Engineer: This site on a Cyanovirin-N domain-containing protein from Cladosporiaceae mixes tryptophans and prolines with amides and acids. A binder has to cover the greasy parts without stranding polar groups away from water. Ours is a nanobody, numbered sequentially along its chain.

The target sequence is MKPSTILPILILLFPQALAATDYQNAMTCGQRFPRINGAIEKFCYKKNTSGVVTNDLVIPSAYASIGSMFYGLRGNKLVVQITGQCSPAQWVPAQWCLSQFHEMCAQASHPLGWTWRNYGNYGCQRFEIKGG

The starting nanobody is QVQLQESGGGLVQPGGSLRLSCAASGRTSSYYADGWFRQAPGKGREFVASIDWDGSYTDYTDSVKGRFTISRDNAKNTMYLQMNNLKPEDTATYYCARVDFYASGGYSDYEAHWGQGTQVTVSS

The predicted pose of the binder on its target:
């Protein structure tokens, strides 16, 4: 089957626009904002006191609202966090945490990478990359 | 609305096996994650294992690696947890969970759906 002229042109111009992958977003985030990309991975791979990834991030939680703090190249404080009040508490799988933050970071219009997005029909999970 | 129903819990001797099932009904997303959590008396709810919608990625907490296997049957919309070599410390109420992802670019999120729990008791 041959694609239509419009479909092949769109695919060639934006090969990831219709099926953007977490890998592509992570690469873009790492190129634009490497400090934020590292903070996303540190935050989303929540670890217990033994250093083991637990994949048990829930909203709300102290871990999520405190977030992962890091410093930019000029010493400016930045935070990756998820705030909001979900009742009952909502599980955020690590792969979901990574893919949403990578996309937010890759698409951020602010020159320092600050961005936020509410998720779900109730908007109770506020994913946020912000200044501290 | 997604509804989750666990089954397969029970009483078993140490070293025994059980298979838990989590049947999902209602709306189906193209992208989701399913998981098992457990809660022992006096403890918080603990992650056990997870599997993505197509089975390509699985994850396990360290204490169950090599003993538990998560799997899914997409035709039945059912997730399974095969638990082998059970130990008294595996005693808990086991909950399944599902989180839906956006298939078209990821801007709406759902609250996690929890099952009601099934009891697993490992004692001699």
């Amino acid at each position: 089957m041959k694609p239509s002229t419009i479909l092949p042109i769109l695919i060639l111009l934006f090969p990831q626009a219709l099926a953007a992958t977490d890998y592509q977003n992570a690469m873009t985030c790492g190129q634009r904002f490497p400090r934020i990309n590292g903070a996303i991975e540190k935050f989303c791979y929540k670890k217990n006191t033994s250093g083991v990834v637990t994949n048990d991030l829930v909203i709300p939680s102290a871990y999520a609202s405190i977030g992962s703090m890091f410093y930019g190249l000029r010493g400016n404080k930045l935070v990756v966090q998820i705030t909001g009040q979900c009742s009952p508490a909502q599980w955020v799988p690590a792969q979901w945490c990574l893919s949403q933050f990578h996309e937010m970071c890759a698409q951020a219009s602010h020159p320092l990478g600050w961005t936020w997005r509410n998720y779900g029909n109730y908007g109770c999970q506020r994913f946020e990359i912000k200044g501290g | 609305q997604v509804q989750l129903q666990e089954s397969g819990g029970g009483l078993v001797q140490p070293g025994g096996s059980l298979r838990l099932s989590c049947a999902a009904s209602g709306r189906t997303s193209s992208y989701y994650a399913d998981g098992w959590f457990r809660q022992a008396p006096g403890k918080g709810r603990e992650f056990v294992a997870s599997i993505d919608w197509d089975g390509s990625y699985t994850d396990y907490t360290d204490s169950v690696k090599g003993r538990f296997t998560i799997s899914r049957d997409n035709a039945k919309n059912t997730m399974y947890l095969q638990m082998n070599n059970l130990k008294p410390e595996d005693t808990a109420t086991y909950y399944c969970a599902r989180v839906d992802f956006y298939a078209s670019g990821g801007y709406s999120d759902y609250e996690a759906h929890w099952g009601q729990g099934t009891q697993v008791t490992v004692s001699s």

Analyst: All structures and binding effects here are computed predictions, not measurements. At the start, the binder's Phe37, Ser50, Ala97, Val99 and Trp114 surround target Trp91. Each step swaps binder residues in the incumbent, the best design so far, and is judged against it.

Engineer: The first step pairs G35I in CDR1 with F101D in CDR3. Gly35 grazes target Trp91, and Phe101 rests on target Trp96. Is binding preserved?

Analyst: No, it's predicted to be greatly reduced, and no reliable pose emerges. Isoleucine may crowd Trp91, and aspartate is a poor partner for a tryptophan face, but the two effects can't be separated.

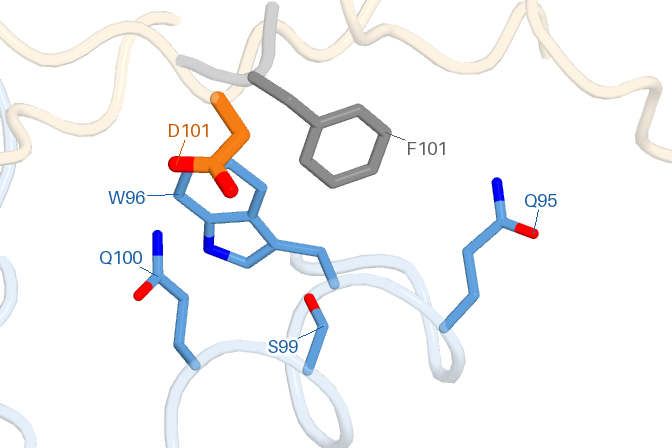
F101D near target Gln95, Trp96, Ser99 and Gln100, with the old side chain gray, the new one orange and target residues blue. In every panel, a dashed line is a polar contact in that particular model; the text follows the consensus of the predictions, so the two can differ.

Engineer: Glu111 in CDR3 has no consistent target contact. For E111S, which way does binding move?

Analyst: Downward: predicted binding deteriorates, and the pose becomes uncertain. The contacts don't explain why.

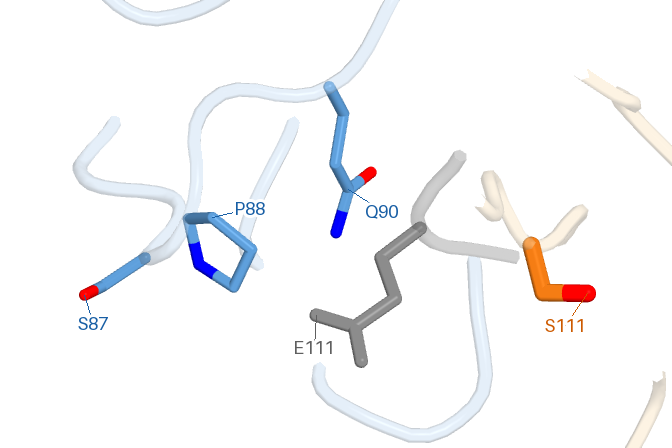
E111S beside target Ser87, Pro88 and Gln90.

Engineer: Ala33 in CDR1 lies against target Pro93. Should I expect A33T to boost binding?

Analyst: Yes, a boost is predicted. Threonine keeps Pro93, reaches target Trp91 and hydrogen-bonds to target Gln95. Its methyl and hydroxyl probably suit this border between greasy and polar surface. Binder Trp53 and Tyr57 also gain packing on target Phe14 and Leu13, respectively. A33T joins the incumbent.

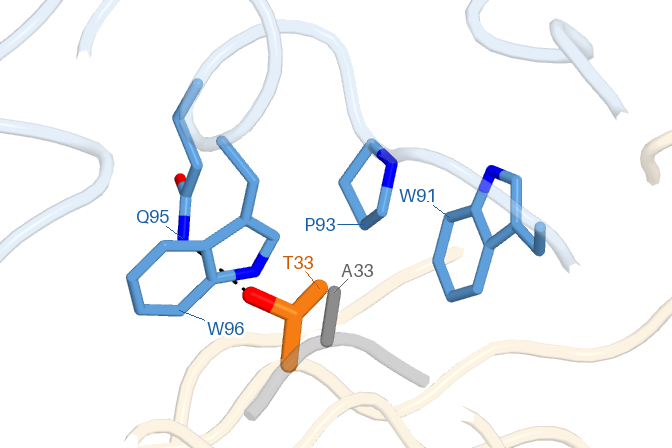
A33T with target Trp91, Pro93, Gln95 and Trp96.

Engineer: Val99 in CDR3 nestles among target Trp91, Pro93 and Trp96. Say whether V99F raises binding.

Analyst: It doesn't; it sharply lowers predicted binding, leaving no dependable pose. A phenyl ring is probably too large for the space valine fills.

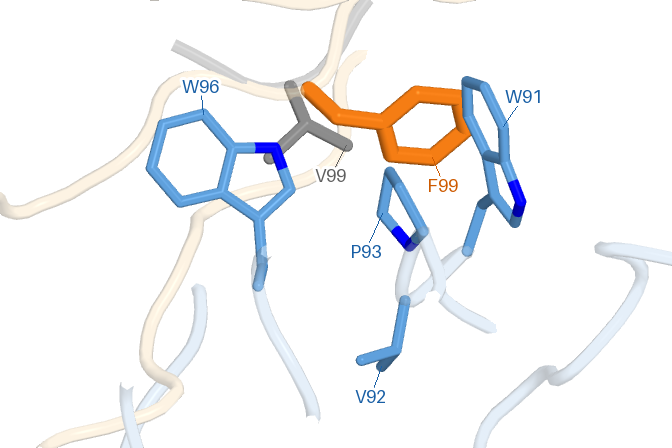
V99F among target Trp91, Val92, Pro93 and Trp96.

Engineer: Asp52 in CDR2 brushes target Leu12 and Leu13, while Tyr107 in CDR3 brushes target Arg117 and Tyr119. Do D52N and Y107N together make a weaker binder?

Analyst: No, modelled binding is about unchanged, so the incumbent stays. Asn52 grazes target Gln95, and Asn107 has no regular partner. Binder Tyr31, Ser50 and Asp62 gain contacts while Trp53 and Tyr57 lose some, perhaps an even trade.

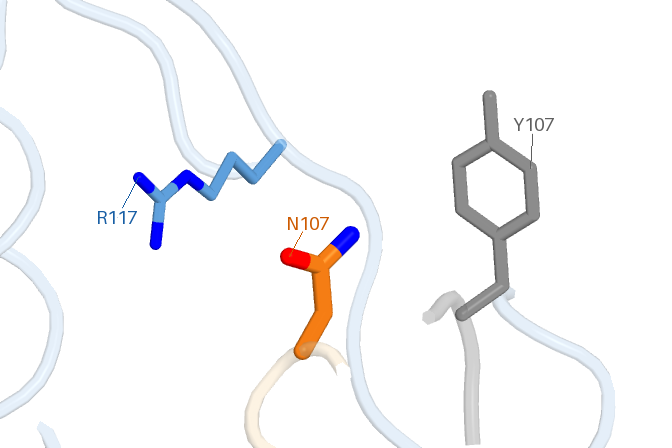
Y107N near target Arg117.

Engineer: Trp53 in CDR2 leans on target Phe14 and Pro15. Is binding preserved with W53M?

Analyst: Yes, essentially preserved in the prediction, though the swap isn't kept. Methionine makes no lasting contact, and binder Tyr57 leaves target Leu13, suggesting that this packing contributes little.

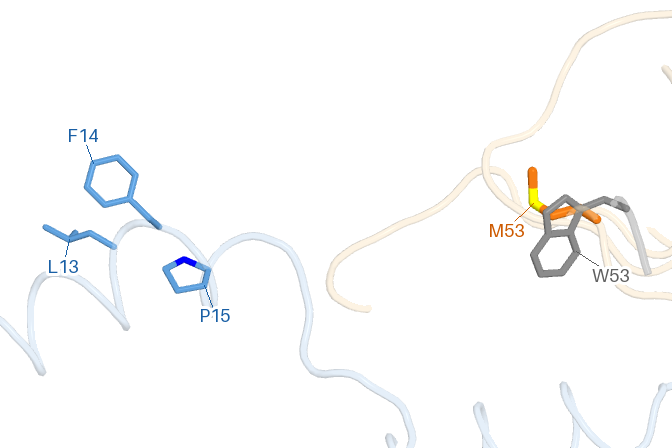
W53M beside target Leu13, Phe14 and Pro15.

Engineer: W53V takes the same ring off target Phe14 and Pro15. What is the direction of any change?

Analyst: No directional change is predicted. Valine also finds no steady partner, and binder Tyr57 again loses its contact. The large ring seems dispensable, although the incumbent retains it.

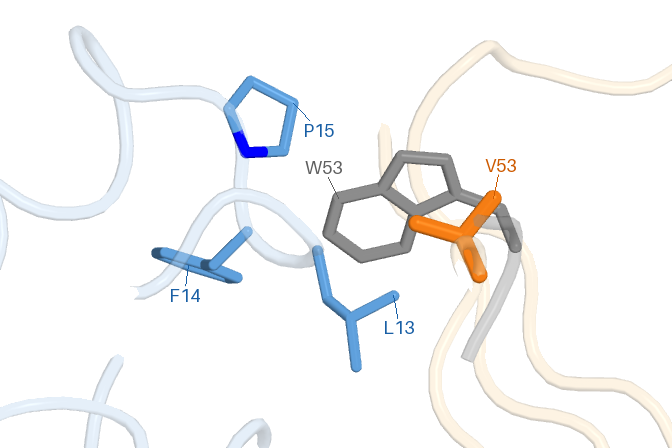
W53V beside target Leu13, Phe14 and Pro15.

Engineer: Back to binder Gly35, at the edge of target Trp91. Should I expect a boost from G35N alone?

Analyst: No, expect a steep decline, with no trustworthy pose. Both a polar and a greasy replacement have now fared badly, the latter in a pair, which suggests there is no room for a side chain beside Trp91.

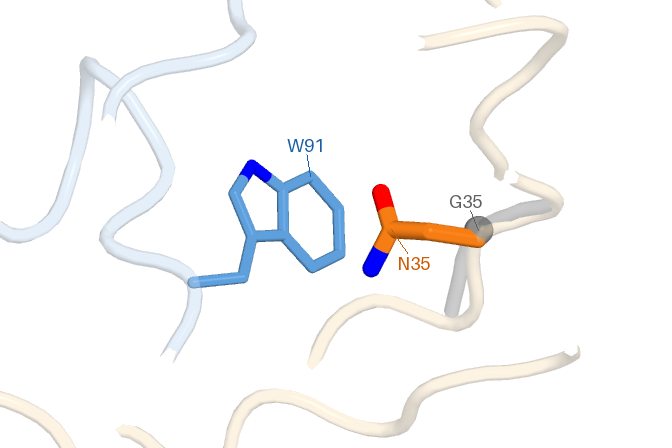
G35N next to target Trp91.

Engineer: Binder Tyr57 touches target Leu13, and Tyr110 in CDR3 lies against target Trp96, Gln100, Tyr119 and Gln125. Say whether Y57L with Y110D raises binding.

Analyst: It doesn't; computed binding falls a long way, and the binder can't be placed with confidence. Burying a charge at 110 is a plausible cause, but this step doesn't isolate it.

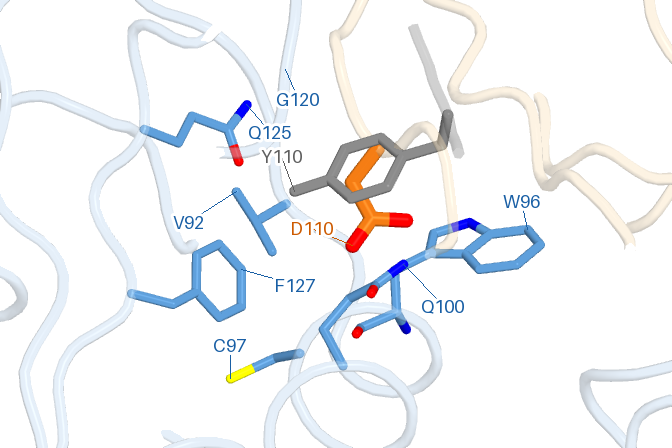
Y110D amid target Trp96, Gln100, Gln125 and Phe127.

Engineer: Ala112 in CDR3 sits against target Gln90, and its backbone hydrogen-bonds to target Asn121. Does A112I weaken the binder?

Analyst: Yes, it's predicted to be far weaker, without a convincing pose. Where the backbone comes this close to the target, a bulky branched side chain probably can't fit.

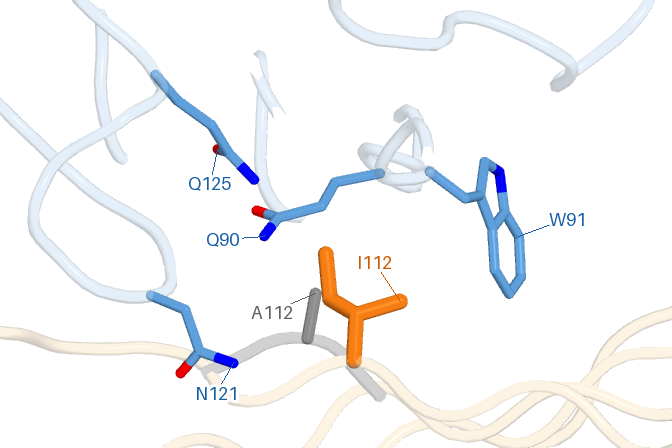
A112I with target Gln90, Trp91, Asn121 and Gln125.

Engineer: Y110N replaces the binder tyrosine lying against target Trp96, Gln100, Tyr119 and Gln125. Is binding preserved?

Analyst: Preserved and improved, by prediction, so Y110N is carried forward. Asn110 hydrogen-bonds to Gln100 and Gln125. The backbone of binder Ser108 now bonds to target Glu103, while binder Asp109 meets target Tyr119 and bonds to the backbone of target Gly120. A smaller neutral residue may let the loop settle closer.

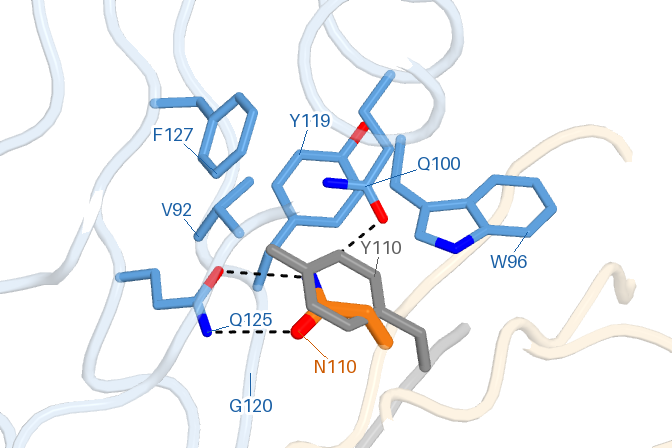
Y110N amid target Trp96, Gln100, Tyr119 and Gln125.

Engineer: N110L removes the amide that bonds to target Gln100 and Gln125. In which direction does binding go?

Analyst: Neither: modelled binding is about level, and Asn110 stays. Leucine packs against target Trp96 and Gln100. Binder Tyr31 gains contact with Trp96 as Val99 loses it, and Ser108 loses its backbone bond. Packing can apparently replace the amide's hydrogen bonds, so moderate size may matter more than polarity.

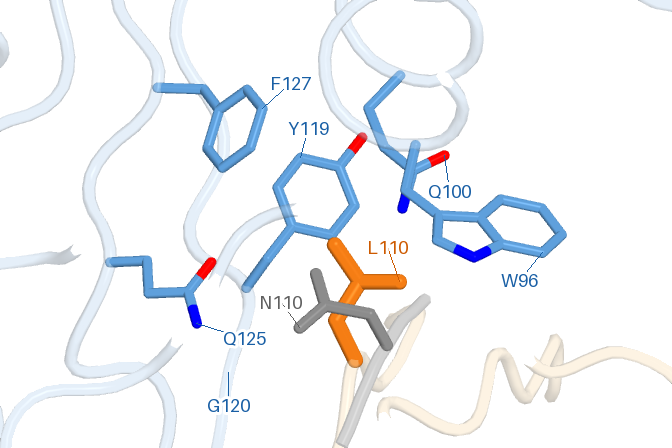
N110L amid target Trp96, Gln100, Tyr119 and Gln125.

Engineer: Gly105 in CDR3 has no regular contact with the target. Should I expect G105M to boost binding?

Analyst: No, expect a decline. Methionine finds no partner either. Binder Ser108 and Asp109 lose hydrogen bonds to target Glu103 and Gly120, although binder Asp59 and Asn110 gain bonds. Glycine may allow a loop shape that methionine disfavors.

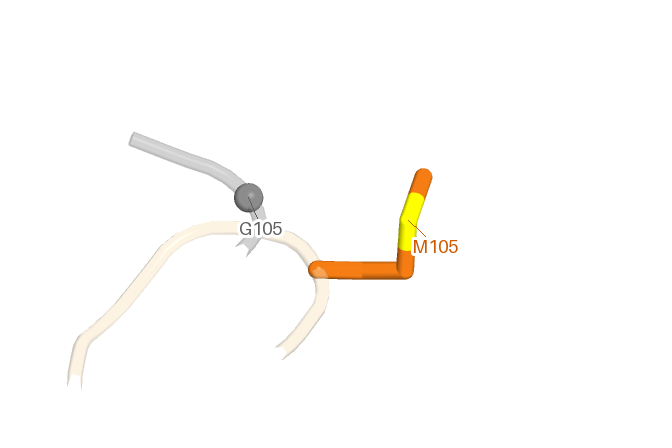
G105M, with no target residue near enough to draw.

Engineer: Binder Thr33 touches target Trp91 and Pro93, and in this incumbent hydrogen-bonds to target Trp96. Gly105 still lacks a partner. Say whether T33E with G105S raises binding.

Analyst: It doesn't; predicted binding drops heavily, and the pose changes. Glu33 forms a salt bridge with target Arg35, touches target Phe70 and Leu73, and bonds to the latter's backbone. Ser105 skims target Ile66. The original site may reject a long, charged residue at 33, though either swap could contribute. New contacts alone don't imply an improvement.

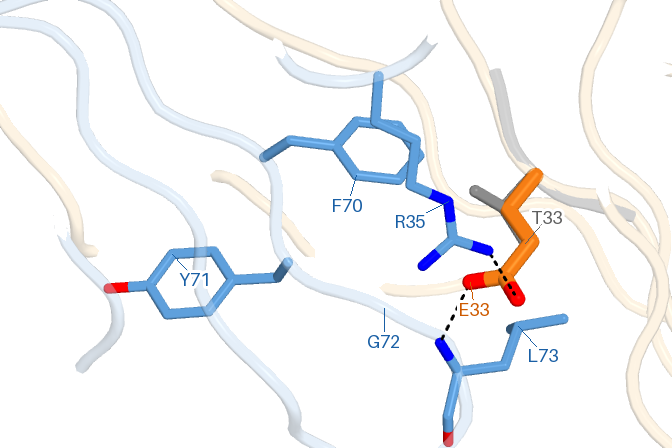
T33E with target Arg35, Phe70 and Leu73.

Engineer: Binder Ala112 still rests on target Gln90, with its backbone bonded to target Asn121. Does A112T make a weaker binder?

Analyst: Yes, weaker in the prediction. Threonine keeps the Gln90 packing and hydrogen-bonds to Gln90 and the backbone of target Trp91, but the Asn121 bond is gone. As with isoleucine, branching probably disturbs a close fit.

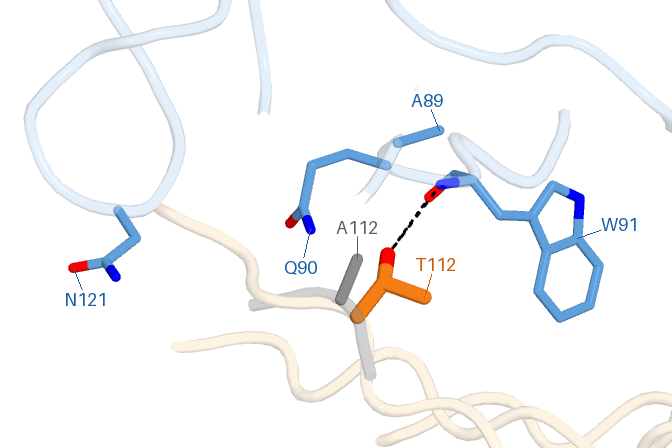
A112T with target Ala89, Gln90, Trp91 and Asn121.

Engineer: In CDR3, Ala103 has no steady partner, and Tyr107 now lies against target Glu103 and Arg117. Is binding preserved with A103R and Y107S?

Analyst: Preserved and improved, the predictions say, and both swaps enter the incumbent. Binder Arg103 reaches target Thr21 and forms salt bridges with target Asp22 and Glu103, while Ser107 only grazes the tyrosine's former partners. Matching that acidic patch is a plausible reason, but neither swap is tested alone.

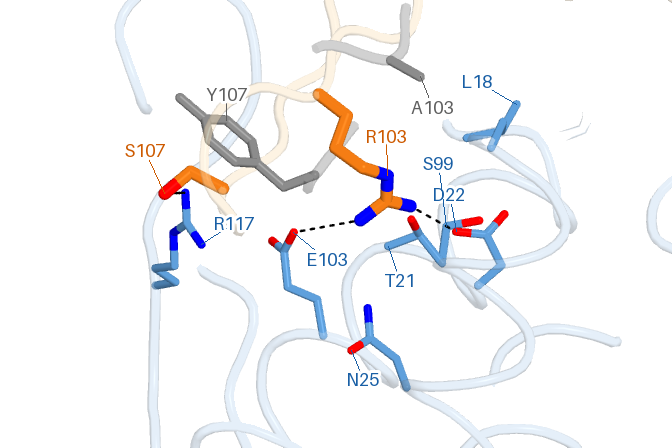
A103R and Y107S with target Thr21, Asp22, Glu103 and Arg117.

Engineer: The backbone of Gly106 in CDR3 hydrogen-bonds to target Gln107. For G106S, indicate the direction of any change.

Analyst: Essentially none is predicted, and glycine stays. Serine keeps the same bond, presumably because it needs only the backbone.

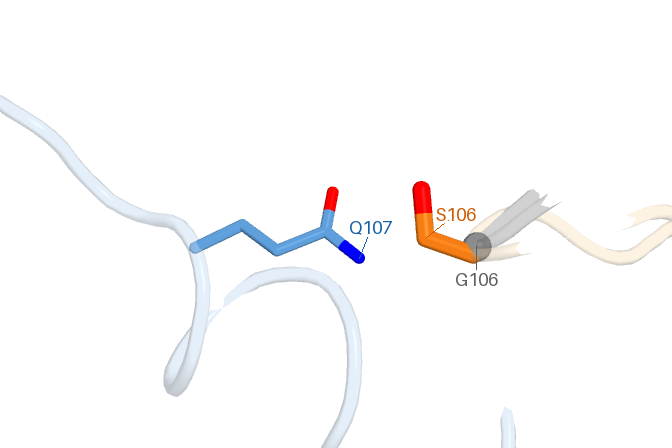
G106S beside target Gln107.

Engineer: Tyr31 in CDR1 rests on target Leu18, and binder Asn110 bonds to target Gln100 and Gln125. Should I expect a boost from Y31D with N110D?

Analyst: No, expect a large decline. Asp31 leaves Leu18 and just reaches target Trp96. Asp110 trades its glutamine bonds for contact with target Trp96 and Tyr119 and a bond to the backbone of target Gly120. Binder Phe47, Ser50 and Trp53 also lose contacts. Carboxylates probably pay too much for shedding water here, though the blame can't be divided.

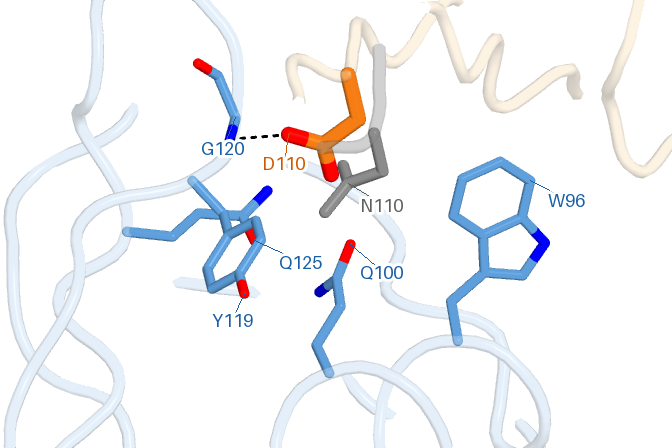
N110D amid target Trp96, Gln100, Tyr119, Gly120 and Gln125.

Engineer: Which design comes out best?

Analyst: The one carrying A33T, A103R, Y107S and Y110N. It is predicted to bind far better than the start, with a confidently modelled interface.

Its sequence is QVQLQESGGGLVQPGGSLRLSCAASGRTSSYYTDGWFRQAPGKGREFVASIDWDGSYTDYTDSVKGRFTISRDNAKNTMYLQMNNLKPEDTATYYCARVDFYRSGGSSDNEAHWGQGTQVTVSS

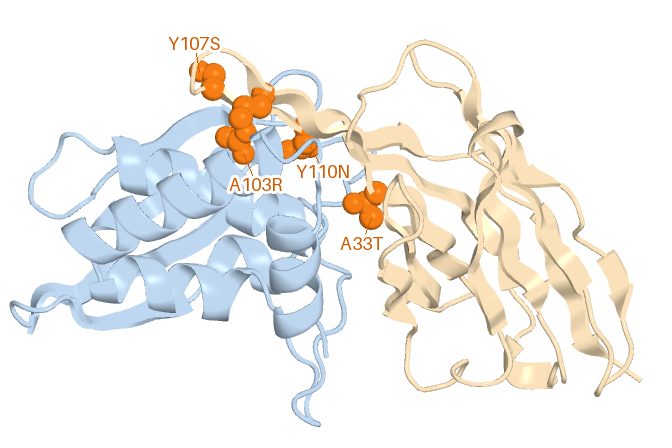
The final complex, with the target pale blue, the binder pale orange and side chains that differ from the start as orange spheres.

Engineer: What does this target want from a binder?

Analyst: The predictions favor a snug enclosure of target Trp91, built from binder Phe37, Phe47, Ser50, Ala97, Val99 and Trp114, with Phe101 against target Trp96. They favor threonine at binder position 33 for packing and hydrogen bonding, and a medium-sized neutral residue, asparagine or leucine, at 110. Arginine at 103, facing target Asp22 and Glu103, is favored together with serine at 107. Binder positions 53 and 106 tolerate the swaps tried.

They argue for keeping binder Gly35, Gly105 and Glu111, and against adding bulk at 99 or 112. Acids at 31, 33, 101 and 110 also look best avoided, though each appears only alongside another swap.